Target, a polymerase nucleotidyl transferase domain-containing protein from Synechocystis: MATSNLFSQFTLADTLTKLRADLEKRYGDRLAKVILFGSQARGEAESTSDVDILVVLKGKVDPVAEINANSNWLSDFCLETEQLVNCLYLSDTDFAHEDTALLKNIRREGILL

Starting nanobody, numbered sequentially: QVQLVETGGGLVQPGGSLRLSCAASGFNFSIRRMGWARQVPGKGLEWVSYIYFDGSAKYQDSVKGRFTISRDNAKSTVYLQMNSLKPEDTAVYYCATSNRVDDGPDFMDSWGQGTQVTVSS

Here is the predicted structure of the unmutated complex.
Amino acid sequence: MATSNLFSQFTLADTLTKLRADLEKRYGDRLAKVILFGSQARGEAESTSDVDILVVLKGKVDPVAEINANSNWLSDFCLETEQLVNCLYLSDTDFAHEDTALLKNIRREGILL
Amino acid sequence: QVQLVETGGGLVQPGGSLRLSCAASGFNFSIRRMGWARQVPGKGLEWVSYIYFDGSAKYQDSVKGRFTISRDNAKSTVYLQMNSLKPEDTAVYYCATSNRVDDGPDFMDSWGQGTQVTVSS
Repeated sequence: MATSNLFSQFTLADTLTKLRADLEKRYGDRLAKVILFGSQARGEAESTSDVDILVVLKGKVDPVAEINANSNWLSDFCLETEQLVNCLYLSDTDFAHEDTALLKNIRREGILL
Repeated sequence: QVQLVETGGGLVQPGGSLRLSCAASGFNFSIRRMGWARQVPGKGLEWVSYIYFDGSAKYQDSVKGRFTISRDNAKSTVYLQMNSLKPEDTAVYYCATSNRVDDGPDFMDSWGQGTQVTVSS
């Protein structure tokens, strides 16, 4: 294991800071919430764990179309940070009202960034 | 267990300054929102300021320009620099954090024991 080089890699906080800044550039005022969920939010993550993000947007959102529209940017982001980041997209209305198991878990365990 | 310990309170004359510190432990400080609230004598608890993980901050109108919230993620510490203090700033000041996805000052759910700030001639 490289010793001093571990301290030059992106931390979770550094990755999330860059992620939020990039999302603000992409969405501007439409960006309602950025929520960390999954093992990172529960404090159960290992160094190889994915970084799971819910992006909540104002207005209408087609979640699949939004994933596709962001795929190139996210791929470049993951290469630059050397982190595995997954983003899901949802409207603020659907986040407030949908009761899927995933969204219940996110509302219970997520960390608002 | 979330632990928040405030220090830096005291007695100060109007126009003076104090810097409050809040040492945090028991959670991932570097990604959590932190804040300060105060209990003014004879009134309820009111929000003063809060700061997001990336350093962006919000302030209640009555303290804007006089108070500055900041954080040092390496030390797991949040600060409140209070300048141009007024008698109405007299309160017990509490450090706080939230584990909720709801934004805004009303959703803080973990608190310290508080530190007294008294602004008096």

The site includes a target helix bearing Leu12, Ala13, Leu16 and Thr17, strand residues Lys33 and Ile35, helical Phe95 and Arg107, and the tail from Gly110 to Leu113. All structures and binding effects here are computed, not measured. Substitutions are in the nanobody, and each mutant is built on and compared with the current lead, initially the starting sequence.

Val101Ile enlarges a CDR3 residue that packs against target Ile35, Phe95, Arg107 and Gly110 and makes a backbone hydrogen bond to Lys33. The mutant is predicted to bind more weakly. Isoleucine keeps those contacts, but binder Ile31 loses target Leu12, perhaps through a small shift in docking.

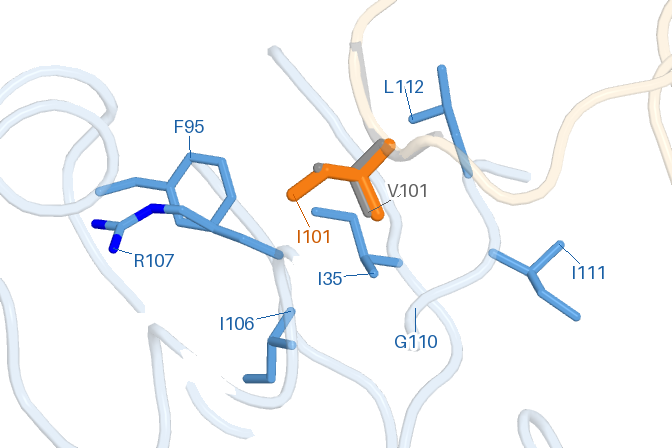
Val101Ile near target Ile35 and Phe95, with the old side chain gray, the new one orange and target residues blue. In every panel, a dashed line is a polar contact in that particular model; the text goes by what most predictions agree on, which may be fewer bonds.

Phe53Tyr adds a hydroxyl to the CDR2 ring resting on target Leu16, Thr17 and Leu113. Binding is predicted to weaken greatly. No reliable complex emerges, possibly because this largely nonpolar patch cannot accommodate the hydroxyl.

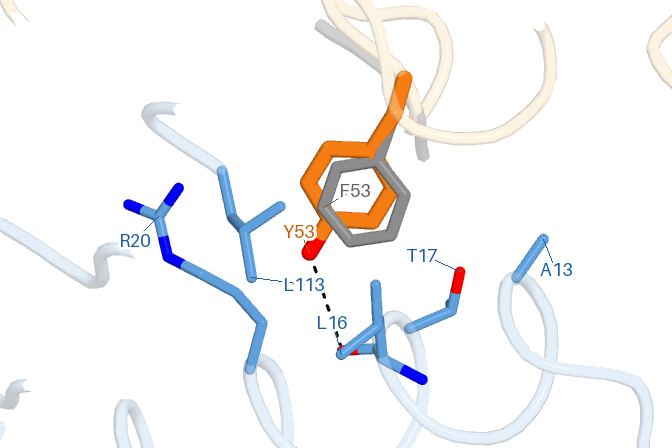
Phe53Tyr near target Leu16, Thr17 and Leu113.

Phe53Tyr/Asp54Leu pairs the same change with replacement of an aspartate that grazes target Thr17. This mutant is predicted to bind far more weakly, and its placement is uncertain. Leucine does not rescue the tyrosine, which alone could account for the result.

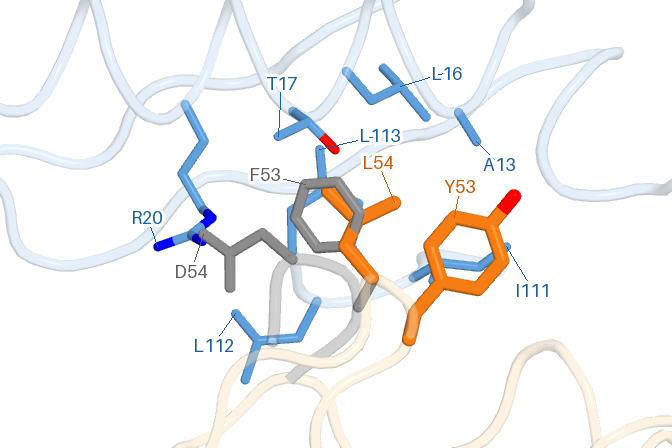
Phe53Tyr/Asp54Leu near target Leu16, Thr17 and Arg20.

Arg33Ser/Val101Ala shortens both the CDR1 arginine lying against target Leu112 and the valine beside Ile35 and Phe95. The pair is predicted to weaken binding sharply. The model finds no dependable arrangement, and lost packing at either position could be responsible.

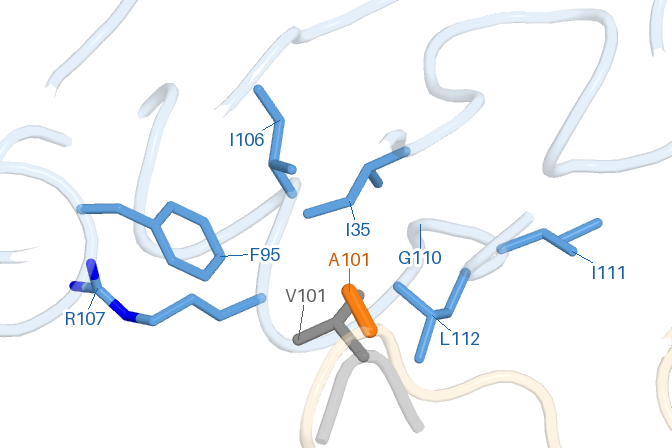
Val101Ala near target Ile35, Phe95 and Gly110.

Ser30Met/Val101Trp replaces a CDR1 serine that skims target Ala13, along with the valine facing Ile35 and Phe95. Much weaker binding is predicted, with no well-defined docking. Tryptophan may be too bulky here, though methionine could also contribute.

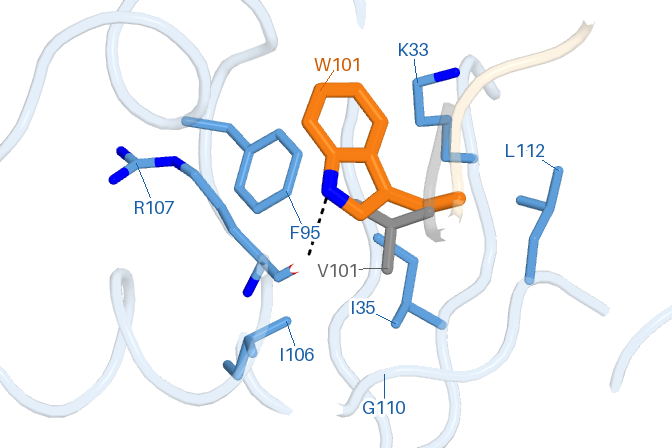
Val101Trp near target Lys33, Ile35 and Phe95.

Arg33Phe/Asp103Val puts hydrophobic side chains in place of charged residues in CDR1 and CDR3, both touching target Leu112. The mutant is predicted to bind much more weakly and cannot be placed reliably. The old charges may have supported the loops, but the contacts offer no explanation.

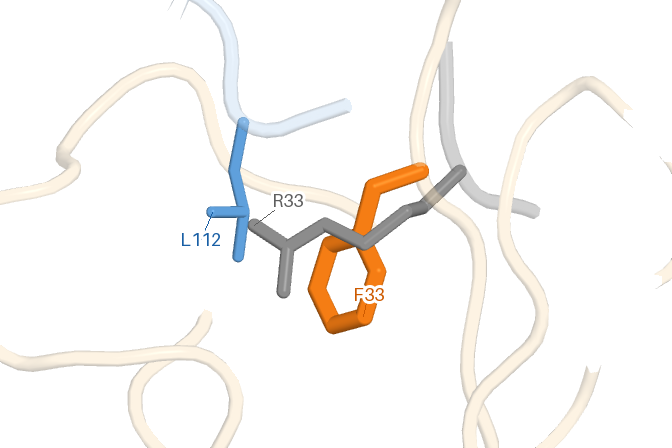
Arg33Phe beside target Leu112.

Ile31Phe/Tyr52Arg changes a CDR1 residue nestled among target Leu12, Ala13, Leu16 and Ile111, and a CDR2 tyrosine that brushes Leu113. Together they are predicted to weaken binding. Phe31 loses Ile111, while Arg52 meets target Arg20 and Asp54 settles against Thr17. Poorer packing and repulsion between the arginines are both plausible causes.

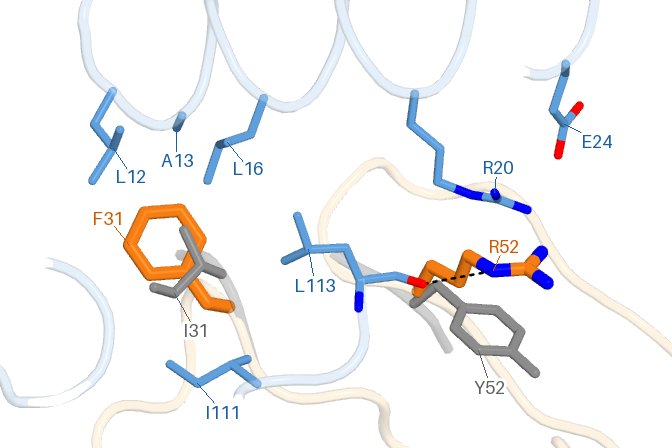
Ile31Phe/Tyr52Arg near target Leu16, Arg20 and Ile111.

Ile31Val/Phe53Val trims the two residues that share target Leu16. Predicted binding is about the same, and the current lead stays. Val31 retains only Leu16, while Val53 and Tyr52 lie against target Arg20 and Leu113, and Asp54 reaches Arg20. Gains in CDR2 may offset losses in CDR1.

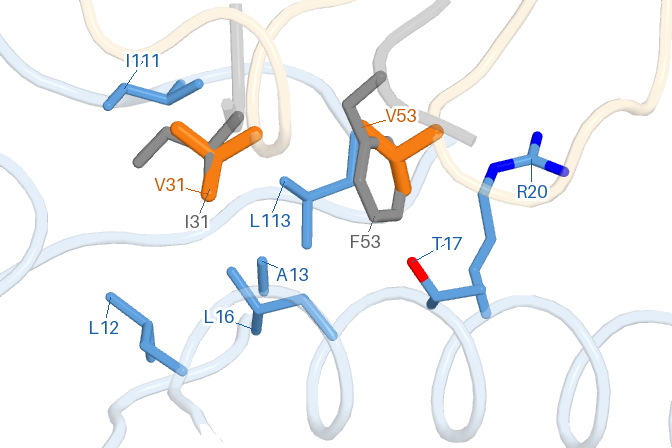
Ile31Val/Phe53Val near target Leu16, Arg20 and Leu113.

Pro105Glu alters a CDR3 position with no persistent target contact. It is predicted to weaken binding greatly, leaving the docking uncertain. Direct contacts do not explain this, although removing proline may loosen the loop in this background.

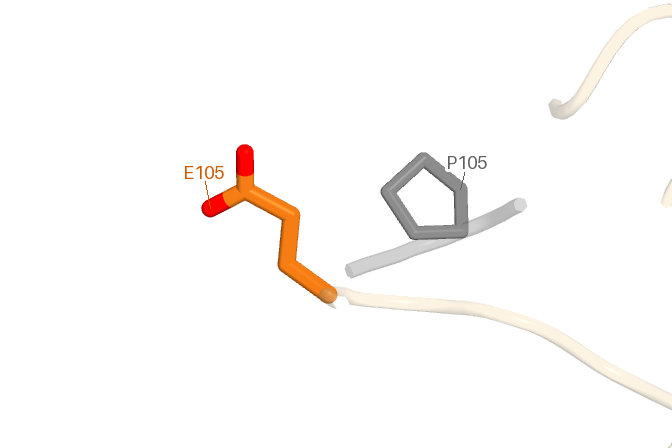
Pro105Glu laid onto the earlier design's pose, with no target residue close enough to draw.

Ile31Val/Val101Trp shrinks the residue contacting target Leu12, Ala13, Leu16 and Ile111 and enlarges the one facing Ile35 and Phe95. The mutant is predicted to bind far more weakly, without a credible placement. Both tryptophan mutants behave alike, suggesting crowding at 101, though neither isolates it.

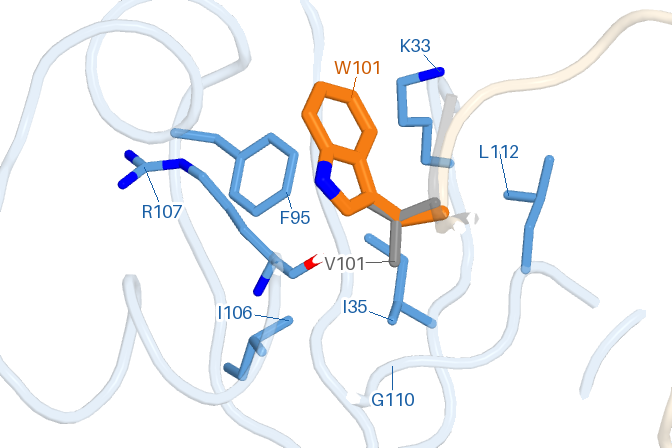
Val101Trp near target Ile35, Phe95 and Leu112.

Phe53Glu/Val101Met replaces the ring on target Leu16, Thr17 and Leu113 and the valine against Ile35 and Phe95. A large weakening is predicted, and no trustworthy complex results. Either a charge beside the leucines or a longer, unbranched chain at 101 could be unfavorable.

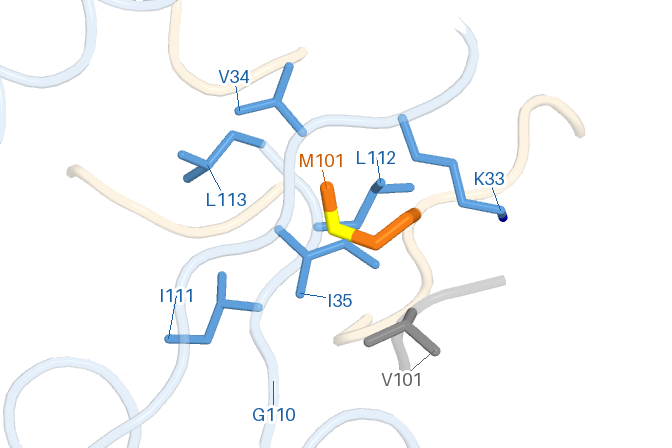
Val101Met laid onto the earlier design's pose, near target Lys33, Ile35 and Leu112.

Phe53Val alone removes the ring from target Leu16, Thr17 and Leu113. This mutant is predicted to bind more tightly and becomes the current lead. Val53 and Tyr52 pack against target Arg20 and Leu113, and Asp54 forms a salt bridge with Arg20, although Ile31 loses Leu12 and Ile111. The smaller residue probably lets CDR2 settle around Arg20. Comparison with Ile31Val/Phe53Val suggests that shortening Ile31 cancels the gain.

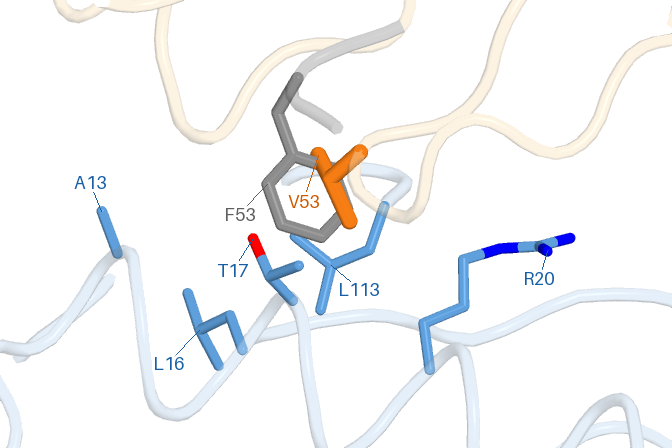
Phe53Val near target Leu16, Arg20 and Leu113.

Asp54Glu/Pro105Glu lengthens the acid touching target Arg20 and Ala21 and replaces the proline, which still has no lasting contact. The pair is predicted to strengthen binding and is carried forward. Glu54 keeps the salt bridge and adds Thr17, despite nearing the like-charged target Glu24, while Glu105 grazes Lys33. Binder Ile31 and Arg32 gain Ile111, and Arg33 forms a backbone hydrogen bond with Leu112. Val101 loses its bond to Lys33 and its packing against Arg107, though its backbone pairs with that of Arg107. Closer seating along the tail may explain the gain, but neither substitution can be credited alone. Pro105Glu had the opposite outcome by itself, so context appears to matter.

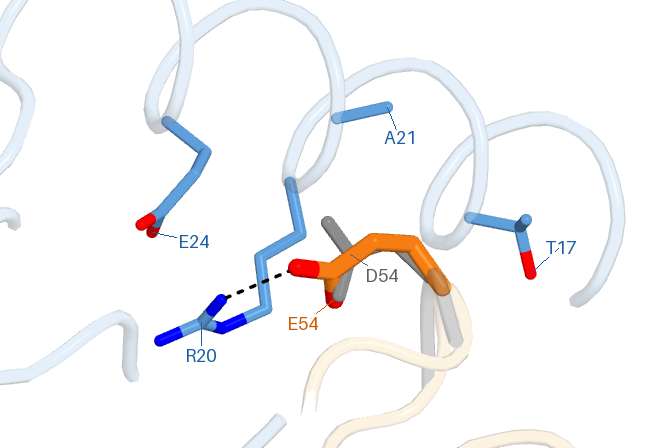
Asp54Glu near target Thr17, Arg20, Ala21 and Glu24.

Tyr52Leu/Val53Ile changes both residues packed against target Arg20 and Leu113. The mutant is predicted to bind more weakly. Leu52 loses Leu113, and Ile53 leaves Arg20 for the old phenylalanine contacts. Binder Arg33 trades its backbone bond with Leu112 for a hydrogen bond to the Leu113 backbone and approaches Arg20. That repulsion, or the lost tyrosine packing, may be the cost.

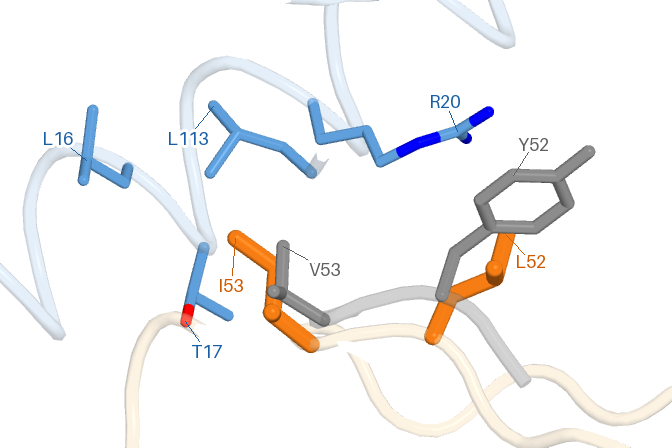
Tyr52Leu/Val53Ile near target Leu16, Thr17, Arg20 and Leu113.

Ser98Asn/Val101Ile changes a CDR3 serine lacking stable target contacts and the valine against target Ile35, Phe95 and Gly110. Tighter binding is predicted, making this the current lead. Ile101 keeps those contacts and the backbone bond with Arg107, and adds Lys33 and Leu112, while Asn98 only brushes Leu112. Since Val101Ile alone was unfavorable earlier, any benefit from its extra bulk probably depends on Asn98 or the intervening substitutions.

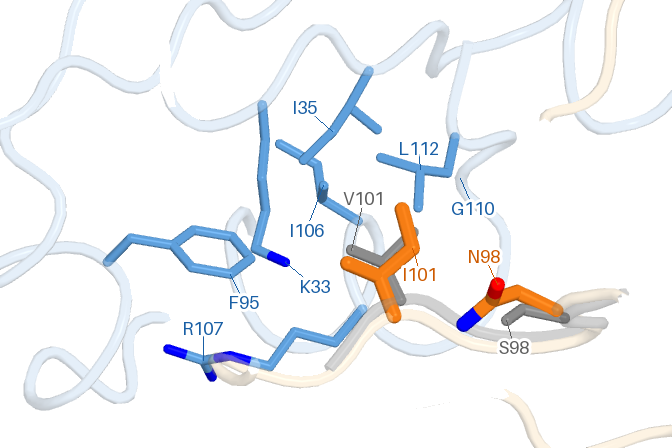
Ser98Asn/Val101Ile near target Lys33, Ile35, Phe95 and Leu112.

Arg100Asn replaces a CDR3 residue in glancing contact with target Arg107 and Arg108. It is predicted to weaken binding greatly. Asn100 instead skims Lys33 and Leu112, and Ile101 gains packing against Arg107, but binder Asp102 and Gly104 lose their backbone hydrogen bonds to Lys33. The arginine may hold the loop in shape.

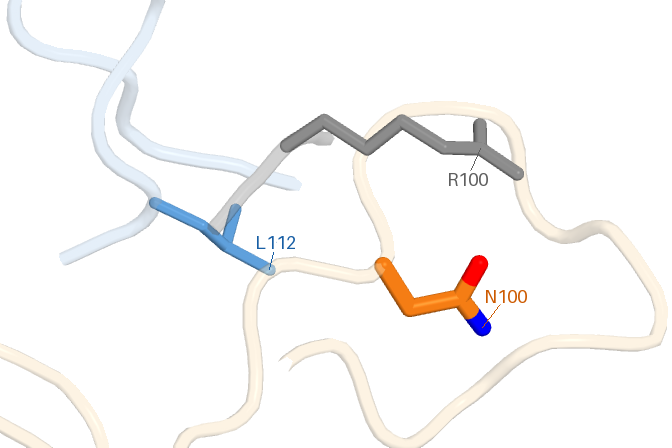
Arg100Asn near target Leu112, with the old binder laid onto the new pose.

Arg32Tyr/Glu105Pro changes the CDR1 arginine on target Ile111 and restores proline where glutamate lightly touches Lys33 and Lys58. The mutant is predicted to bind far more weakly. Tyr32 keeps Ile111, but Pro105 makes no sustained contact. Binder Ile101 and Asp102 disengage from Lys33, and Asp103 from target Ala96. Losing an acid near the lysines may displace CDR3, although the tyrosine could share responsibility.

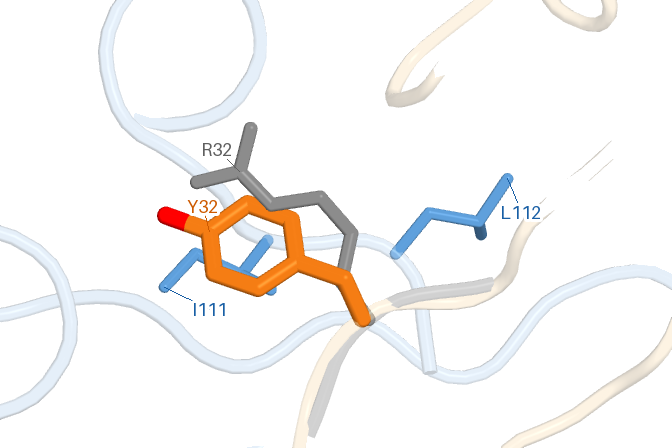
Arg32Tyr near target Ile111 and Leu112.

The best design carries Phe53Val/Asp54Glu/Ser98Asn/Val101Ile/Pro105Glu. Its interface is modelled with confidence, and it is predicted to bind far more tightly than the starting nanobody.

Final sequence: QVQLVETGGGLVQPGGSLRLSCAASGFNFSIRRMGWARQVPGKGLEWVSYIYVEGSAKYQDSVKGRFTISRDNAKSTVYLQMNSLKPEDTAVYYCATNNRIDDGEDFMDSWGQGTQVTVSS

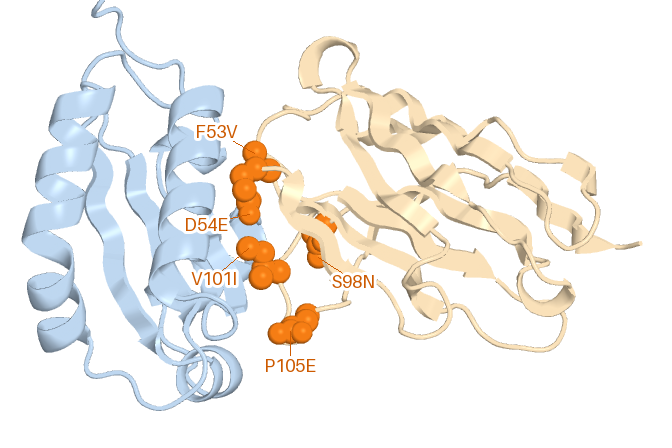
The final complex, with the target pale blue, the binder pale orange and side chains that differ from the start as orange spheres.

For this target, the predictions favor compact hydrophobic packing flanked by polar contacts. In CDR1, they favor isoleucine at 31 against target Ala13, Leu16 and Ile111, with Arg32 and Arg33 lying along Ile111 and Leu112. In CDR2, they favor Tyr52 and a small, branched Val53 against target Arg20 and Leu113, with an acid at 54 pairing with Arg20 and Ser56 hydrogen bonding to it.

In CDR3, they favor a branched aliphatic residue at 101 against target Ile35 and Phe95, and a loop shape that lets the backbone at 102 and 104 bond to Lys33. Arg100 is worth keeping despite its slight contact, while Ile101 and Glu105 are favored only alongside other substitutions. The predictions argue against tyrosine at 53 and, less firmly because other changes accompany them, against tryptophan, methionine or alanine at 101 and positive charge near target Arg20.